Target, VLRA from the sea lamprey Petromyzon marinus (possibly a single domain of the protein): TALLGNDNVYELNLDYNQLQTLSAGVFDDLTELGTLYLNINQLKSLPSGVFDSLTKLTILQLDYNQLQSVPNGAFNALTKLETITLNVNVWDSVPHGAFDSLGKLETITLNTNNWDCSSCHILYPSDY

Starting binder, a nanobody (VHH) of 125 residues: QVQLVESGGGSVQAGGSLRLSCAASGTTVSDYIIGWFRQAPGKEREGVAALLSRVDSTYYADSVKGRFTVSLDNAKNTVYLQMNSLKPEDTALYYCAAKDPRKSYGLGVSYFDYWGQGTQVTVSA

The site lies almost entirely on target loops, running from D15, Y16 and Q18 through I40 to Q42, D63 to Q66 and N87 to V90, and on to N111, N114 and W115. The nanobody meets it mainly with CDR2 and CDR3. Residues are numbered sequentially along each chain, without an antibody scheme. Nothing here has been assayed: all structures and effects on binding are computed predictions. Each candidate is built from the incumbent, the best design so far, and compared with it.

The first candidate is S57E+P101E+K103S. Binder P101 rests against target Y16, while binder S57 grazes target N41, Q42 and Q66, and binder K103 grazes target Y64. Should these substitutions be adopted, the target is predicted to be held more weakly. The candidate cannot be placed reliably, so its contacts are unknown. Adding acids while removing a lysine may suit a site containing D15 and D63 poorly, and losing the proline may loosen CDR3.

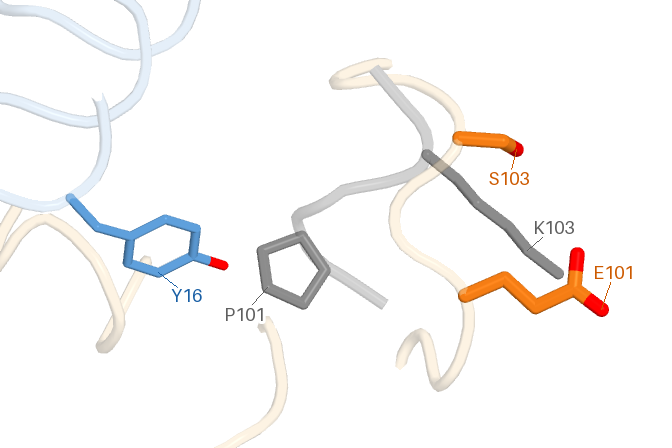
P101E+K103S laid onto the incumbent's pose near target Y16, with old side chains gray, new ones orange and target residues blue. Here and below, any dashes link polar atoms that lie close in one sampled model; the description keeps to bonds found in a majority of the models.

R102F+Y105W+L107I changes CDR3. Binder R102 forms a salt bridge with target D15 and leans on Y16. The backbone of binder Y105 hydrogen-bonds to target N87 and N111. Binder L107 sits against target V88, N114 and W115, with a main-chain hydrogen bond to N114. Predicted binding moves downward, and no dependable pose emerges. Phenylalanine cannot form a salt bridge, but the bulkier tryptophan or the β-branched isoleucine could also be responsible.

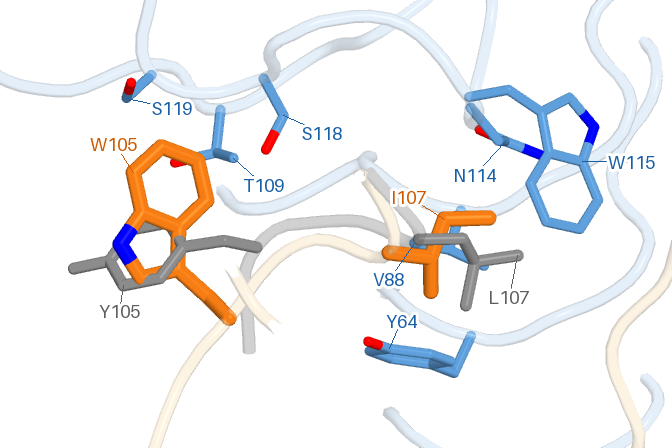
Y105W+L107I laid onto the incumbent's pose, with target V88, T109, N114 and W115.

In Y59F+L107D+Y111S, binder L107 is joined by Y59, which hydrogen-bonds to the backbone of target N65 and packs against V88, and by Y111, which only brushes target S118. Against the target, this candidate is predicted to perform worse than the incumbent. Its placement is uncertain. Phenylalanine lacks the tyrosine hydroxyl, and aspartate would bring a charge to the nonpolar surfaces of target V88 and W115, so either could be costly.

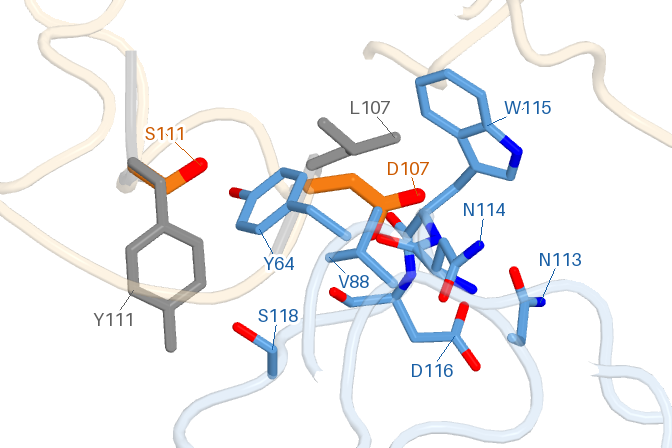
L107D+Y111S laid onto the incumbent's pose, with target V88, N114, W115 and S118.

Next is V55L+L107G+G108F. Binder V55 nestles among target Y16, Q18 and I40, and its backbone hydrogen-bonds to Q42. Binder L107 covers target V88, N114 and W115, while binder G108 skims target N114 to D116. When these are introduced, modelled binding is weakened, with no clear binding mode. Glycine deletes the leucine's packing surface, and a phenylalanine next door presumably does not replace it.

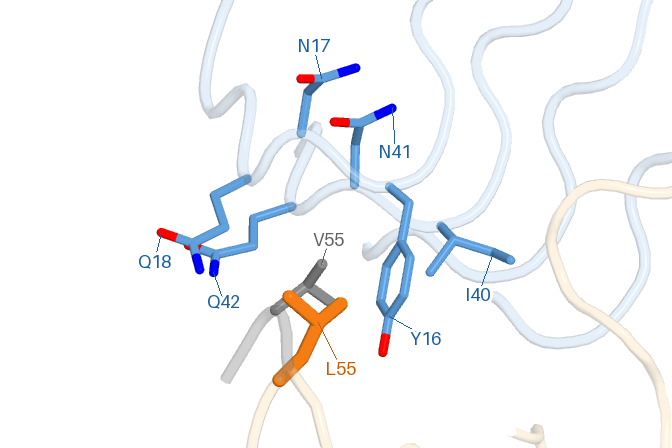
V55L with target Y16, Q18, I40 and Q42.

L107M+V109P replaces the same binder leucine on target V88 and W115, along with binder V109, which has no lasting target contact. Once both are in the sequence, affinity is expected to be lower. The model does not settle on a complex. Methionine is hydrophobic but more flexible than leucine, and proline restricts the backbone, so the cause could be packing or loop shape.

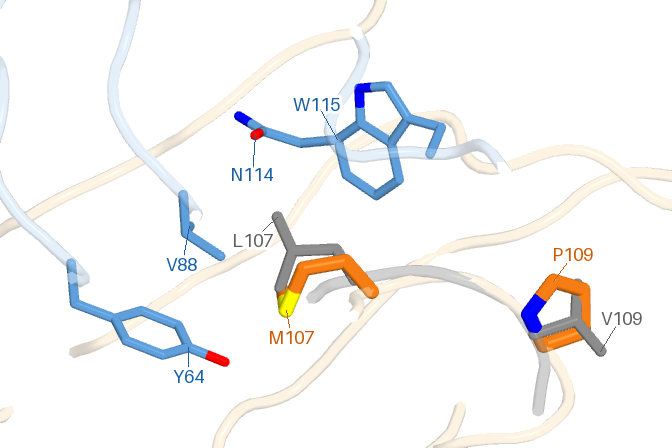
L107M+V109P laid onto the incumbent's pose, with target V88, N114 and W115.

Y59A+S104N alters binder Y59, the link to target N65 and V88, and binder S104, which lightly touches target D63, Y64 and N87. With this pair adopted, the predicted hold on the target is weaker, and the pose is unresolved. Alanine gives up both ring and hydroxyl, a plausible cause, though asparagine may also crowd its surroundings.

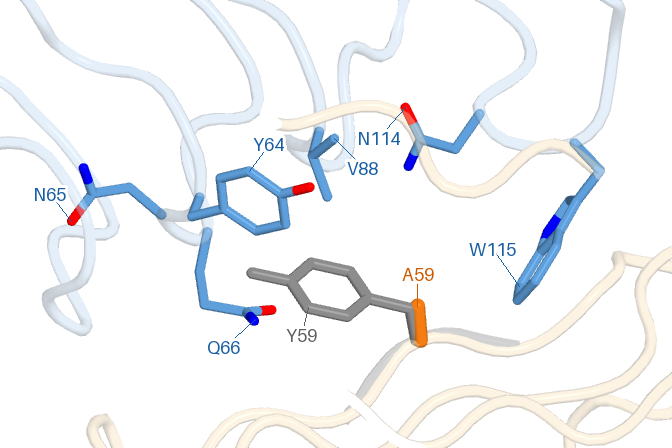
Y59A laid onto the incumbent's pose, with target N65, Q66 and V88.

R102P+Y111F replaces the binder arginine that pairs with target D15 and lies on Y16, plus the binder tyrosine at the edge of target S118. The direction of computed binding is downward. No trustworthy contacts can be read. Proline removes the charge and stiffens the loop directly after binder P101, which seems a larger disturbance than losing a peripheral hydroxyl.

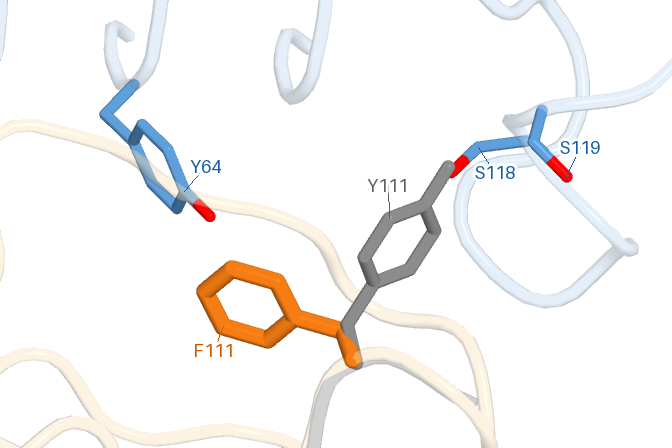
Y111F laid onto the incumbent's pose, with target Y64, S118 and S119.

Y59S+Y105H+G106W involves binder Y59, at target N65 and V88, and binder Y105, whose backbone bonds to target N87 and N111. Binder G106 passes close to target Y64, N87, V88 and N114. The candidate is predicted to fare worse than the incumbent and does not dock convincingly. Serine is probably too short to stand in for tyrosine, and tryptophan may not fit where glycine does.

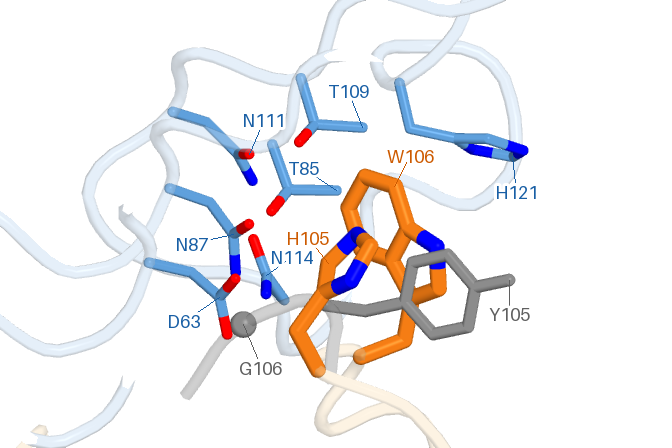
Y105H+G106W with target N87, T109, N111 and N114.

In V29S+K99L+Y111N, binder V29 has no regular target partner, binder K99 hydrogen-bonds to target Y64, and binder Y111 brushes target S118. When these enter the incumbent, predicted binding is improved, and all are carried forward. Binder N111 now hydrogen-bonds to the backbone of target S118, while binder L99 only grazes Y64 and binder S29 stays out of contact. Elsewhere, the backbones of binder D56 and T58 gain hydrogen bonds to target Q42 and Q66 respectively, and binder P101 shifts from target Y16 to I40. The nanobody may be seating itself better overall, though no single substitution can be credited. The lysine's hydrogen bond appears dispensable in this combination.

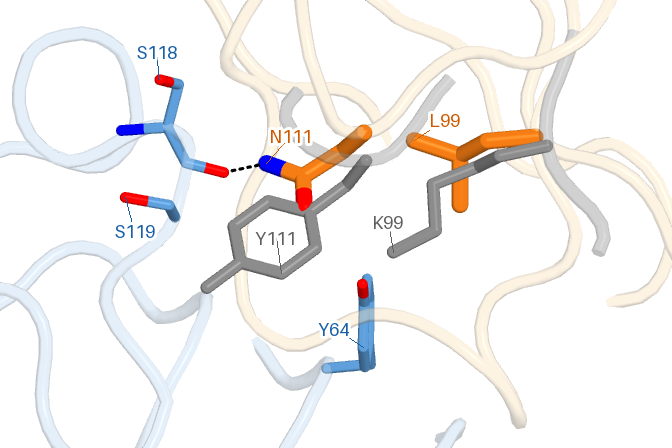
Y111N+K99L with target Y64, S118 and S119.

D31S+S57F+P101N follows. Binder D31 skims target Y16, binder S57 now hydrogen-bonds to the backbone of target N41, and binder P101 packs against target I40 and Y64. Once these are in place, expected affinity is far lower, and the complex is poorly defined. The changes reverse the local chemistry: phenylalanine cannot supply serine's side-chain hydrogen bond, and asparagine puts a polar group where a nonpolar ring sat.

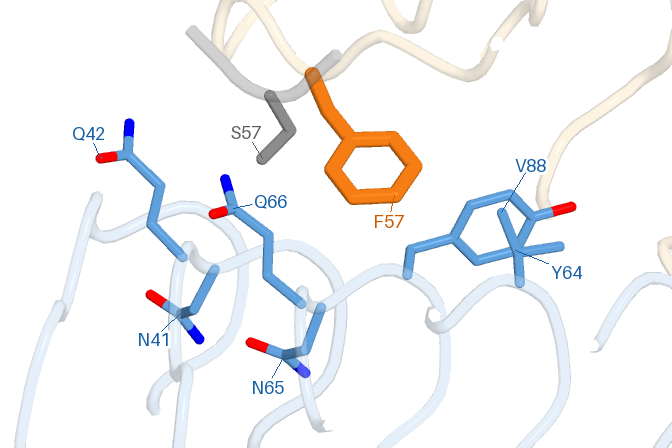
S57F with target N41, Q42, Y64 and Q66.

In R54K+D56E+Y105R, binder R54 lies on target Y16 with a backbone bond to Q18, and the backbone of binder D56 bonds to target Q42. Binder Y105 keeps its backbone bonds to target N87 and N111 and now packs against N87, T109 and H121. Should these be adopted, the target is predicted to be held less tightly. Binder K54 preserves the arginine's contacts, but E56 loses the bond to target Q42, and R105 retains only the backbone bond to target N87. Binder S104 also loses a backbone bond to target Y64. The losses suggest that the tyrosine ring helps seat CDR3, although D56E may share the blame.

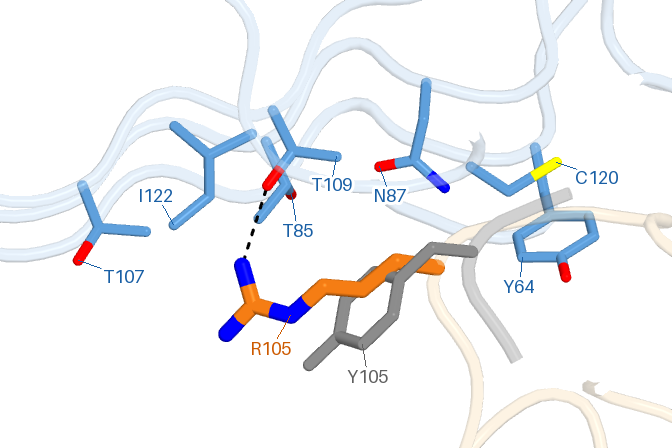
Y105R with target N87, T109 and C120.

V55P+T58G+S104T changes residues that bond through their backbones: binder V55 to target Q42, binder T58 to target Q66 and binder S104 to target Y64. The valine also packs among target Y16, Q18 and I40. Predicted binding heads sharply downward, leaving no reliable pose. Proline lacks an amide hydrogen, glycine adds flexibility and threonine adds a branch, so each could disturb main-chain geometry.

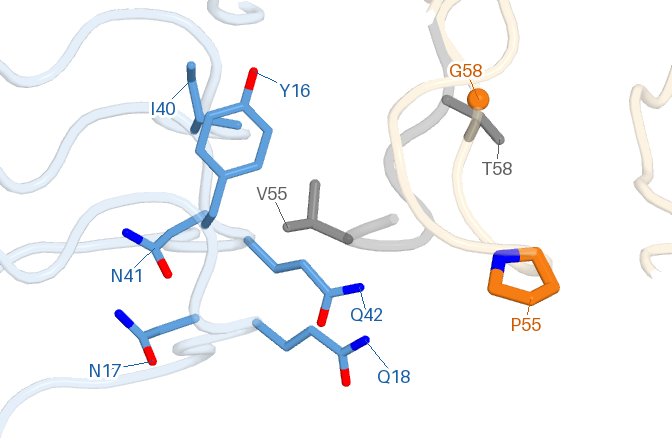
V55P+T58G laid onto the incumbent's pose, with target Y16, Q18, I40 and Q42.

Y59N+R102Y+G106H returns to binder Y59 at target N65 and V88, binder R102 at target D15 and Y16, and binder G106 near target Y64, V88, N111 and N114. Against the target, it is predicted to perform far worse than the incumbent. Its position cannot be pinned down. Losing a ring, losing a salt bridge and enlarging a glycine are all plausible causes.

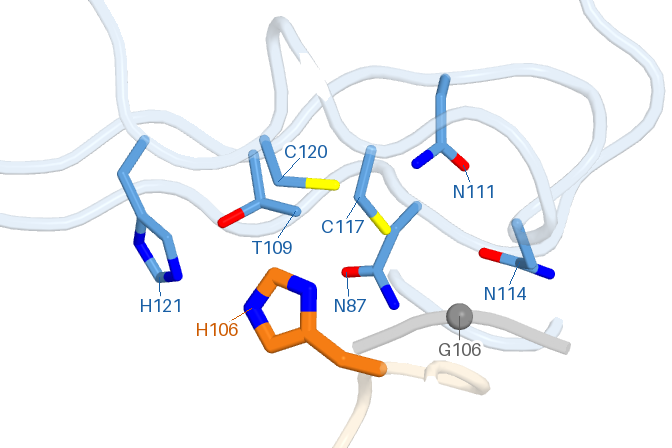
G106H with target N87, N111, N114 and C120.

S53I+S57N lies within CDR2. Binder S53 makes no persistent target contact, and binder S57 hydrogen-bonds to the backbone of target N41. When the pair is introduced, computed binding is improved, and this becomes the incumbent. Binder N57 bonds to the backbones of both target N41 and Y64 and packs against Q66, while binder D56 loses its bond to target Q42. The longer neutral amide seems suited to bridging neighboring target loops. Binder I53 stays out of contact, but an indirect contribution cannot be excluded.

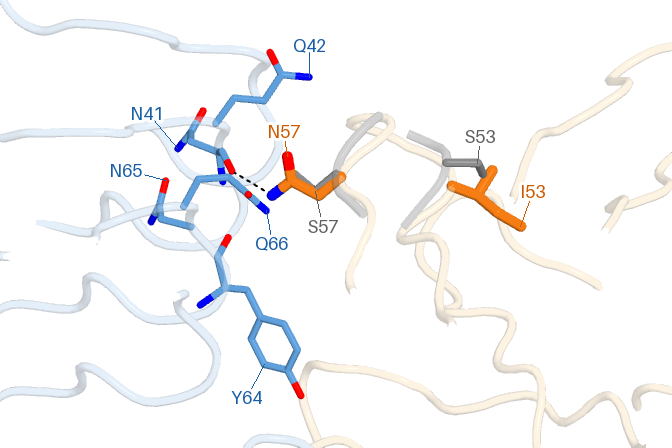
S57N+S53I with target N41, Y64, N65 and Q66.

In R54D+G108L, binder R54 lies on target Y16 and now bonds to its backbone as well as to Q18. Binder G108 lightly touches target N114 and W115. With both in the sequence, affinity is predicted to be much lower, and no credible pose is found. Aspartate lacks the long, positive side chain shared by arginine and lysine, both of which pack on target Y16. Leucine may separately strain a turn that favors glycine.

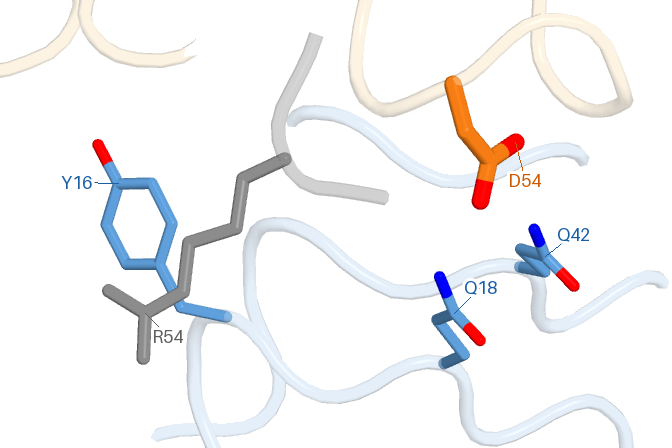
R54D laid onto the incumbent's pose, with target Y16, Q18 and Q42.

G106E stands alone, at a binder glycine that skims target Y64, V88, N111, N114 and C120. Should it be adopted, the predicted grip on the target is far weaker. The pose is again uncertain, but here the loss belongs to one substitution. The position probably has little room or needs glycine's backbone freedom, which would also fit the candidates carrying tryptophan or histidine there. Light contact need not mean that a residue is free to change.

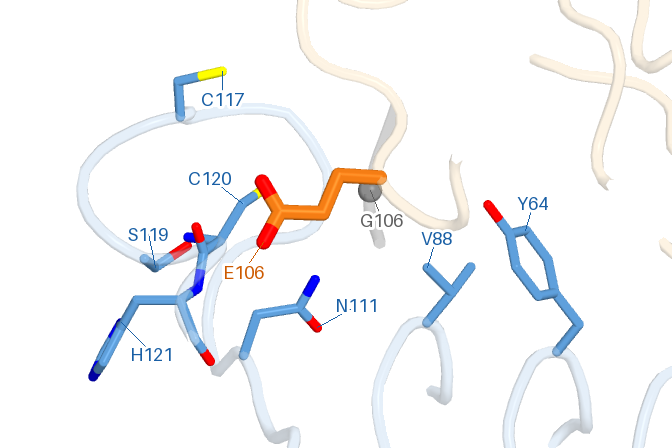
G106E laid onto the incumbent's pose, with target Y64, V88, N111 and C120.

I33L changes a binder CDR1 residue that packs against target Y64. The direction of predicted binding is upward, and the substitution is kept. Binder L33 still packs against target Y64, while binder A50 loses its contact with target W115. These contacts do not explain the gain, though moving the branch point may let the side chain fit the ring more comfortably.

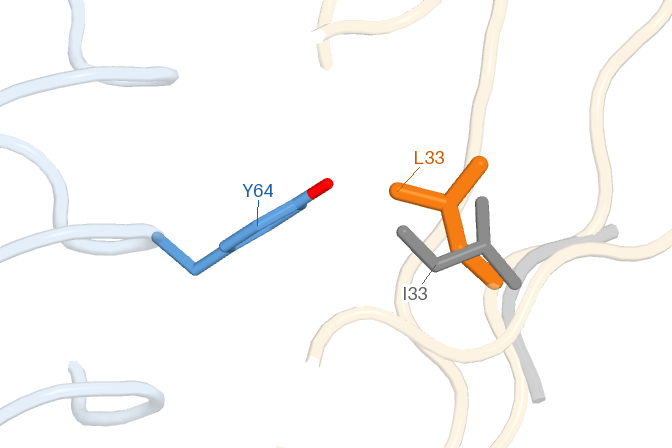
I33L with target Y64.

The best design overall carries V29S+I33L+S53I+S57N+K99L+Y111N. It is predicted to bind far better than the start, with moderate confidence in the modelled interface.

Final sequence: QVQLVESGGGSVQAGGSLRLSCAASGTTSSDYLIGWFRQAPGKEREGVAALLIRVDNTYYADSVKGRFTVSLDNAKNTVYLQMNSLKPEDTALYYCAALDPRKSYGLGVSNFDYWGQGTQVTVSA

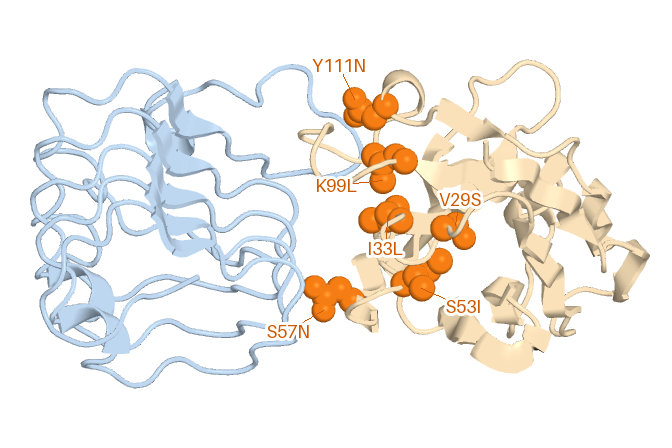
The whole final complex, with the target pale blue, the binder pale orange and side chains that differ from the start as orange spheres.

The predictions favor nonpolar cover for target I40 and Y64, supplied by binder L33, L52, V55 and P101, with leucine preferred to isoleucine at 33. Around target Y16 they favor long, positive side chains: binder R54, and binder R102, which also pairs with target D15. The exposed backbone of target N41, Y64 and N65 suits neutral hydrogen-bonding groups, here binder N57 and Y59, whose ring also covers target V88 to V90. In CDR3, they favor keeping binder Y105 against target N87 and T109, glycine at 106, and binder L107 against target V88, N114 and W115.

The clearest thing to avoid is glutamate at binder 106, and probably any large side chain there. The predictions also lean against acids at binder 54, 101 and 107, removing Y59 or R102, and adding prolines or glycines to the contacting loops, although these cautions all come from candidates with several substitutions.